Side-chain swaps in a minibinder against a Clostridium phage protein

The starting design was a 63-residue minibinder with two helices joined by a short loop, lying against a mostly helical surface of a phage protein from Clostridium.

Target sequence, possibly one domain of the protein: MKQAVIALLTITINRYSEIDAHILSQKDVINDLTNILDYIEDFKEKSIEQSITSNALEIMRLKKYIKELEDENKRLKEGRIYV

Starting binder sequence: SRLERFRRYRKVIEYKFDRIIERLKELGDEDLDEIIEQVETLKEAQEKIQDEREEAIEEEEEQ

Predicted complex (target, then binder):
Amino acid sequence: MKQAVIALLTITINRYSEIDAHILSQKDVINDLTNILDYIEDFKEKSIEQSITSNALEIMRLKKYIKELEDENKRLKEGRIYV
Amino acid sequence: SRLERFRRYRKVIEYKFDRIIERLKELGDEDLDEIIEQVETLKEAQEKIQDEREEAIEEEEEQ
């Protein structure tokens, strides 16, 4: 979600705008930028993962519904043997 | 040397900023234009800090 990327960048920008930004080592800055870049790249993969998760939940719901129909079908068979 | 290592890490910082800006622009979302500009401003602010630190290290190694 792009709003999460904007939020992460906004938080980082605000932290670096404070006077305490001068105490950050080069390694601290590199780590922060690497985390941001990884998050942006993971955003593309997470969009695919979110689709997979949503499909998995829908499959679970459909399996429950199929089972309900199968149980109803069994009851109808037991009651409607002759026609 | 210390100065050589500092300059290498400085180049990494510049690369990471440039990569972030590039990736945001590739998304092609106009809603990101403002945050992209803010990241570019942050990059400039960080380069100023790195200039100051590098100058201090140069003075130490010239002593």

The binder's first helix followed the target from Gln26 to Lys44, and its loop lay beside target Lys2. Its second helix ran back along target Ile6, Leu9, Ile13 and Tyr16 to the region around His22. All structures were predicted, and effects on binding were computed from them rather than measured. Each variant was made from and compared with the best design so far, called the reference.

The first variant combined Y9L and I13F in the first helix. Binder Tyr9 had rested against target Gln26, Lys27 and Ile30, and binder Ile13 against target Gln26, Val29 and Ile30. The predicted result was a large setback. The binder could not be placed with confidence, so no new contacts could be assigned. A rigid ring at position 13 may have crowded the target helix, but neither swap was tested alone.

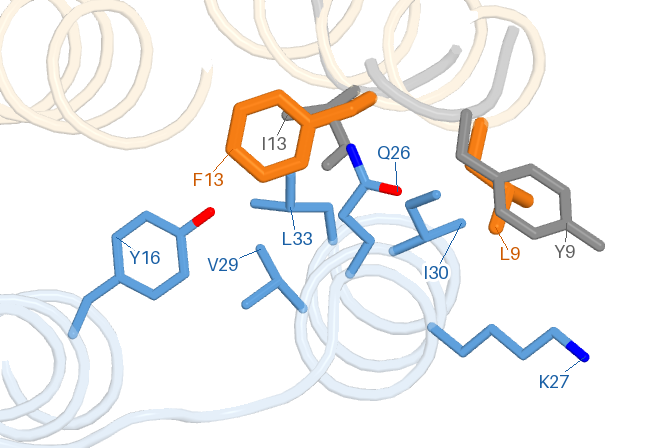
Binder swaps Y9L and I13F near target Gln26, Lys27, Val29 and Ile30, with old side chains gray, new ones orange and target residues blue. Each close-up shows one of several predicted models, with close polar atoms joined by dashes; only those that persist from model to model count as bonds in the text.

I49L altered a second-helix isoleucine that touched target His22. The resulting design was predicted to bind about as tightly as the reference and was not retained. Leu49 contacted target Ala21 instead, suggesting that either aliphatic shape could be accommodated here.

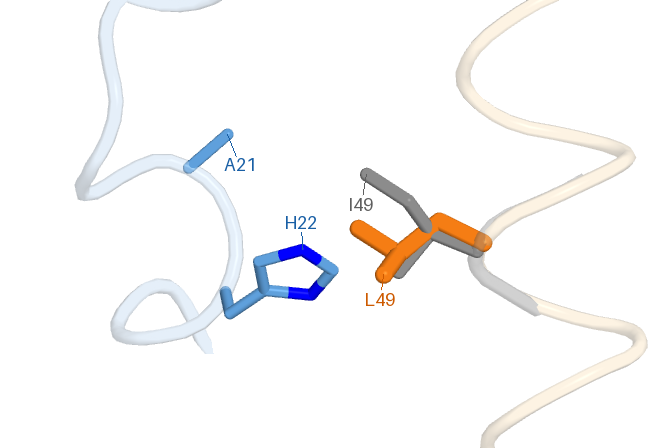
Binder swap I49L beside target Ala21 and His22.

V12I and L42F changed one residue in each helix. Binder Val12 had contacted target Ile30, and binder Leu42 had lain against target Ile13 and Tyr16. With both swaps, the binder was expected to bind more tightly, and it became the reference. Both new residues kept the same partners, although binder Arg53 lost its hydrogen bond to the backbone of target His22. Larger nonpolar side chains probably filled the space against the target more fully, but the gain could not be assigned to either swap.

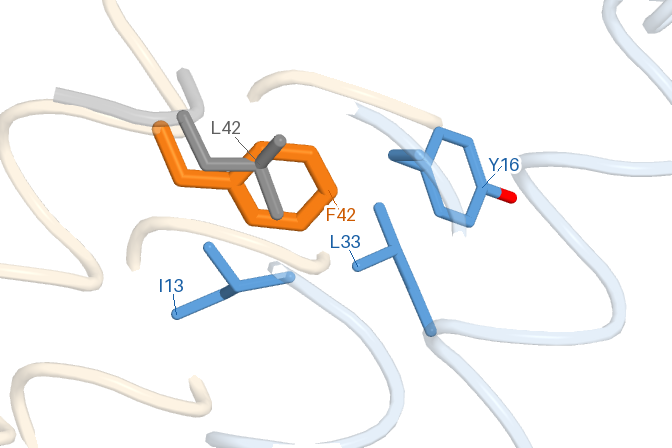
Binder swap L42F with target Ile13, Tyr16 and Leu33.

L27G and D31Y flanked the loop. Binder Leu27 had leaned on target Lys44, while binder Asp31 formed a salt bridge with target Lys2. This variant behaved in the model as a severely compromised binder and was discarded. It adopted a different pose, with the backbone of Gly27 hydrogen-bonded to target Lys2 and Tyr31 making no persistent contact. Lost packing, the lost charge pair and glycine's tendency to loosen helices could each have contributed.

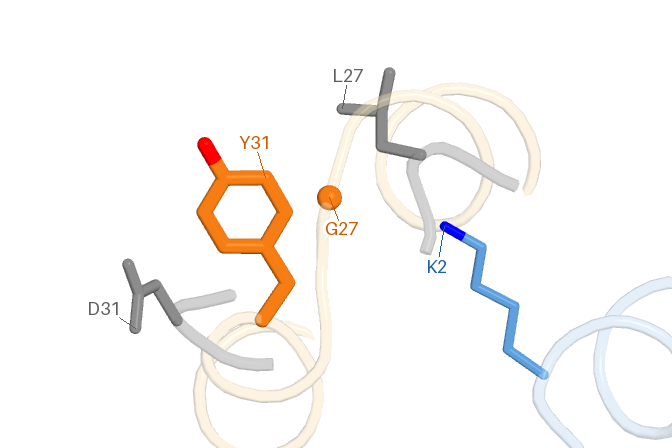
Binder swaps L27G and D31Y near target Lys2, with the old binder overlaid on the new pose.

Y9W and I13Y replaced the first-helix tyrosine and isoleucine that together covered target Gln26, Lys27, Val29 and Ile30. In summary, the prediction was a large setback, and the reference stood. No reliable arrangement of the complex emerged. Both variants at these positions had put an aromatic ring in place of binder Ile13, which made crowding there a plausible but unproven common cause.

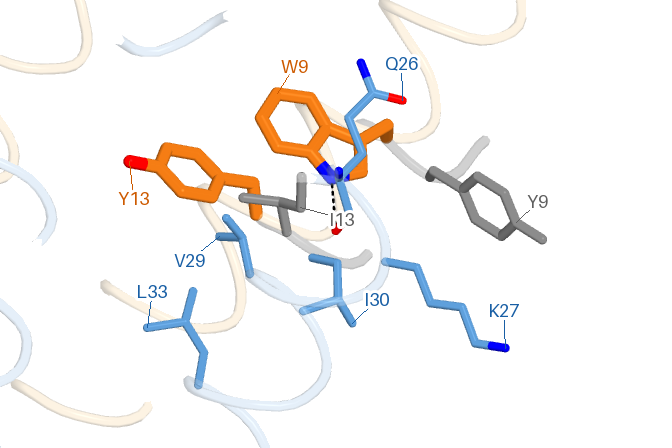
Binder swaps Y9W and I13Y with target Gln26, Lys27, Val29, Ile30 and Leu33.

R53I replaced a second-helix arginine that, in the reference, hydrogen-bonded to the backbone of target Ala21 and Leu24. On evaluation, the variant was a looser predicted binder and was set aside. Ile53 touched target His22, and binder Gln46 lost contact with target Tyr16. Arginine can reach exposed backbone carbonyls and donate hydrogen bonds, and a short nonpolar side chain apparently could not compensate for their loss.

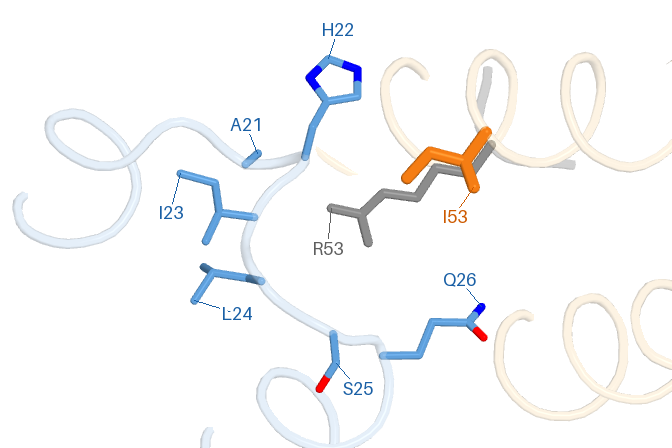
Binder swap R53I beside the target stretch from Ala21 to Gln26.

L32F enlarged a residue near the start of the second helix, where leucine had touched target Ile6. With this swap, the binder was expected to bind more tightly, and it became the reference. Phe32 reached target Lys2, Val5, Ile6 and Phe43. Binder Leu27 also gained contact with target Phe43, while the salt bridge between binder Arg19 and target Glu41 disappeared. The ring seemed to fill a hydrophobic recess between target helices that leucine had only partly occupied.

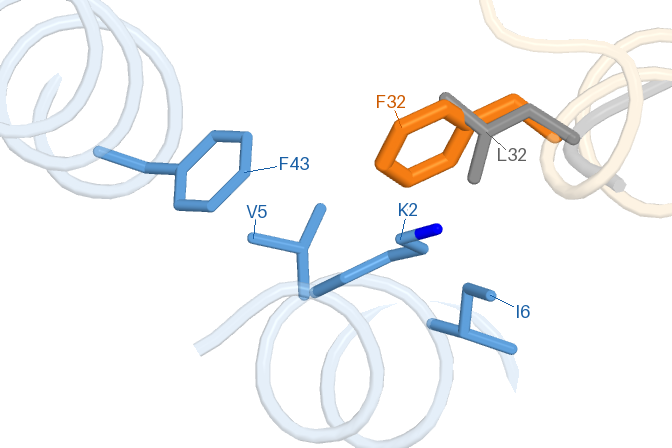
Binder swap L32F among target Lys2, Val5, Ile6 and Phe43.

R53I was then made in the reference carrying Phe32, where binder Arg53 still bonded to the backbone of target Ala21 and Leu24. The variant was modelled as a compromised binder and was dropped. Ile53 again settled against target His22, and binder Gln46 again left target Tyr16. The repetition supported the inference that this site favored a long hydrogen-bond donor.

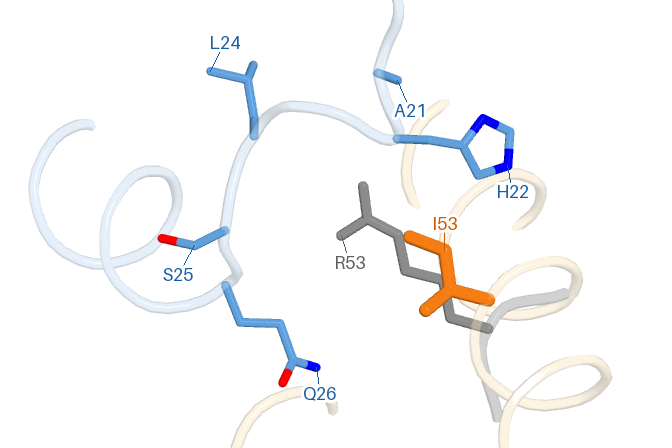
Binder swap R53I with target Ala21, His22, Leu24, Ser25 and Gln26.

Y9N put a small polar residue in place of the first-helix tyrosine that lay across target Gln26, Lys27 and Ile30. The computed effect was neutral, and Tyr9 stayed. Asn9 touched target Gln26 and Ile30 and hydrogen-bonded to the former, perhaps offsetting the lost ring. This tolerance cast further suspicion on position 13 in the earlier pairs, although it did not clear leucine or tryptophan at position 9.

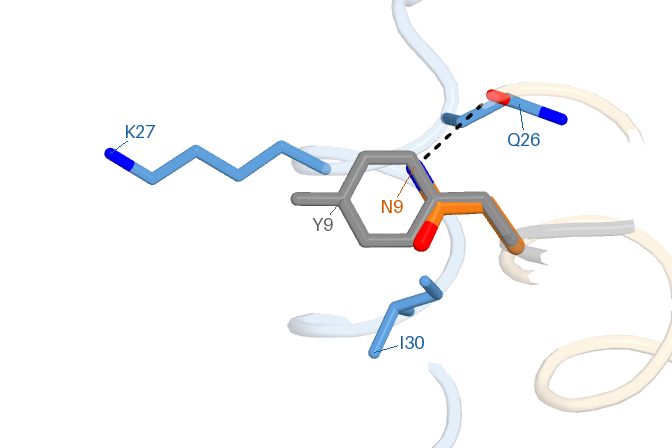
Binder swap Y9N beside target Gln26, Lys27 and Ile30.

R23I changed a first-helix arginine that lay against target Glu41 and formed a salt bridge with it, but also sat near the like charge of target Lys44. With R23I, tighter binding was expected, and the swap was carried forward. Ile23 nestled against target Ile40, Glu41 and Lys44. Binder Lys16 also gained contacts with target Ile30 and Thr34, including a hydrogen bond to the threonine. Relief of repulsion and added nonpolar packing probably outweighed the lost salt bridge.

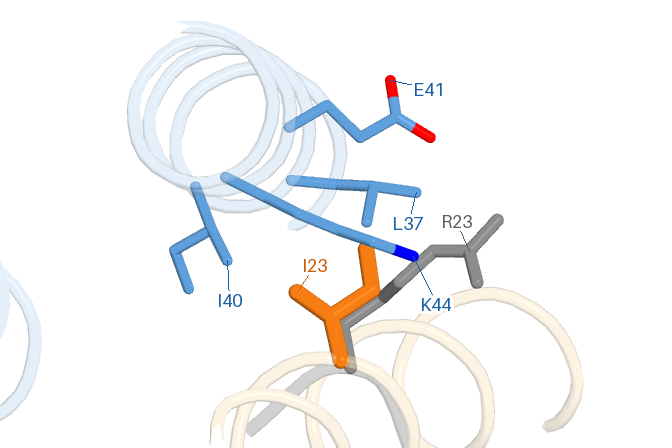
Binder swap R23I with target Leu37, Ile40, Glu41 and Lys44.

Y9N was repeated in this new reference, where binder Tyr9 touched target Gln26 and Ile30. The variant behaved as an equivalent binder in the prediction and was not adopted. Asn9 kept both partners and again hydrogen-bonded to target Gln26, suggesting that the aromatic ring was dispensable.

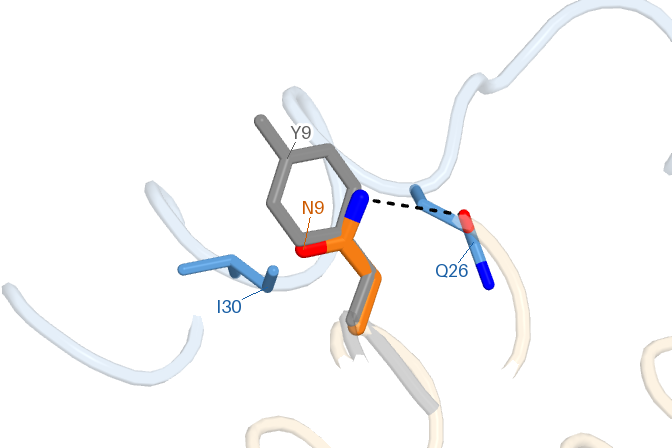
Binder swap Y9N beside target Gln26 and Ile30.

Q50E introduced a negative charge at a second-helix glutamine that hydrogen-bonded to target Gln26. It amounted to a neutral change in predicted binding, leaving the reference in place. Glu50 preserved the bond, and binder Gln46 picked up a contact with target Val29. Both side chains can accept hydrogen bonds, which probably made them interchangeable.

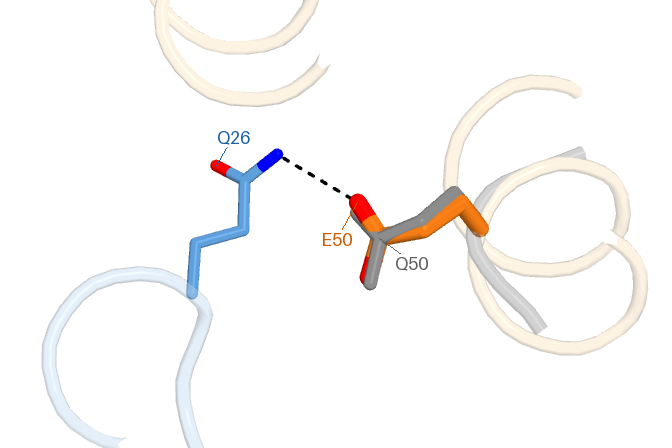
Binder swap Q50E beside target Gln26.

E55A shortened a glutamate, late in the second helix, that had no stable contact with the target. The resulting binder was computed to be about as tight as the reference, which was retained. Ala55 made no lasting contact either, consistent with a position outside the interface.

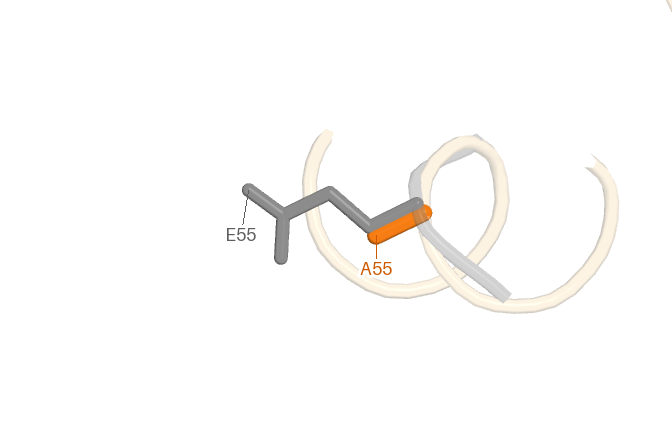
Binder swap E55A, with no target residue near enough to be drawn.

E52I replaced another second-helix glutamate that lacked a regular partner on the target. With this swap, the binder was expected to bind about as tightly, and Glu52 was kept. Ile52 did not engage the target, so its nonpolar surface presumably had nothing to cover.

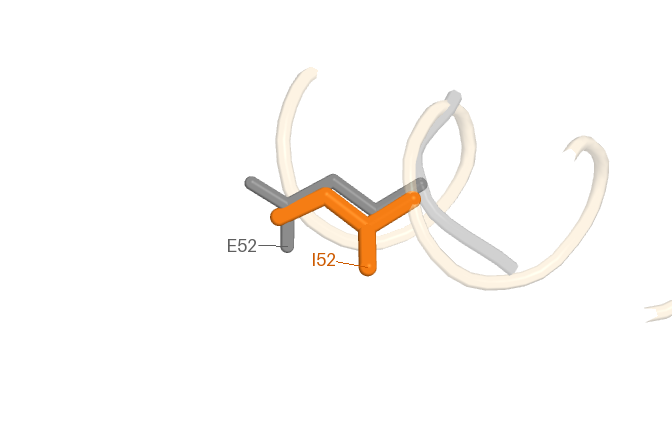
Binder swap E52I, with no target residue within drawing range.

A45H put a larger side chain at a second-helix alanine that made no consistent target contact. The variant was modelled as equivalent to the reference and was not taken forward. His45 likewise found no partner, probably because it pointed away from the binding surface.

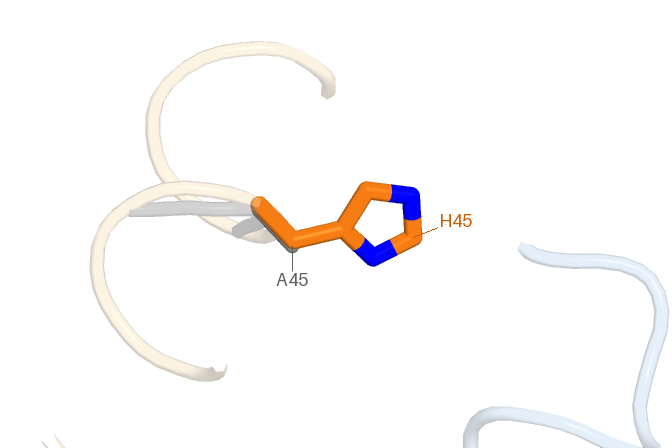
Binder swap A45H, with no target residue close enough to appear.

F17L and D29N altered the first helix and the loop. Binder Phe17 had rested on target Leu33, and binder Asp29 had lain against target Lys2 in a salt bridge. The pair was predicted to be a setback and was rejected. Leu17 still touched target Leu33, but Asn29 only grazed target Lys2. Binder Ile20 exchanged contact with target Leu33 for Ile40, and binder Lys16 and Leu24 lost target Ile30 and Leu9, respectively. The smaller side chain may have disturbed neighboring packing, or the missing charge may have loosened the loop; the two effects were not separated.

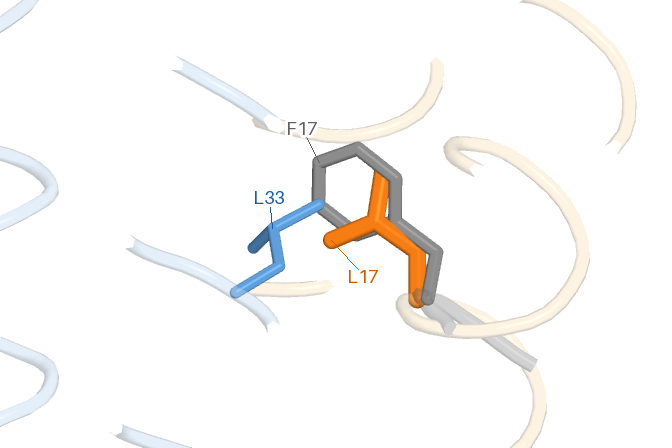
Binder swap F17L beside target Leu33.

The best design overall was the reference established by R23I, carrying V12I, R23I, L32F and L42F. It was predicted to bind far better than the starting design, and its interface was modelled with confidence.

Final binder sequence: SRLERFRRYRKIIEYKFDRIIEILKELGDEDFDEIIEQVETFKEAQEKIQDEREEAIEEEEEQ

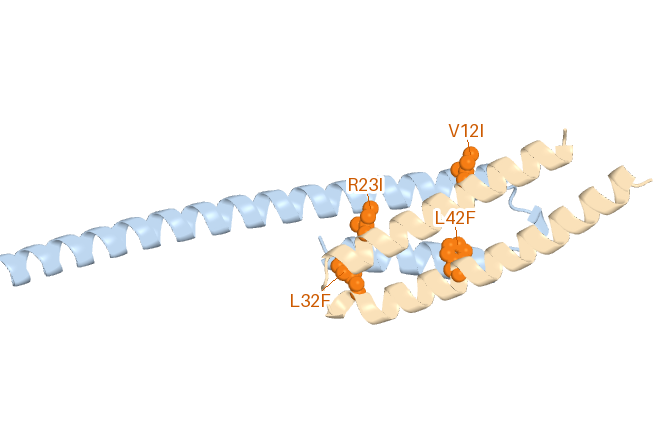
The whole final complex, with the target pale blue, the binder pale orange and the side chains changed by V12I, R23I, L32F and L42F as orange spheres.

Taken together, the predictions favored a well-filled hydrophobic face with polar anchors at its ends. On the binder's first helix, Ile12, Ile13, Phe17 and Ile20 covered the target from Val29 to Leu37, and position 23 did better with isoleucine than with a positive charge beside target Lys44. On the second helix, an aromatic ring at position 32 suited the patch around target Val5, Ile6 and Phe43. Binder Phe42, against target Ile13 and Tyr16, was favored jointly with binder Ile12. The anchors were binder Arg53, donating hydrogen bonds to the target backbone, and binder Asp29 and Asp31, pairing with target Lys2. Binder position 9 accepted tyrosine or asparagine, 49 isoleucine or leucine, and 50 glutamine or glutamate, while swaps at 45, 52 and 55 offered no gain.

The predictions argued most directly against replacing binder Arg53 with a nonpolar residue such as isoleucine. On the evidence of paired swaps only, they also discouraged aromatic rings at binder position 13, a smaller residue at 17, glycine at 27 and removal of either acidic residue facing target Lys2.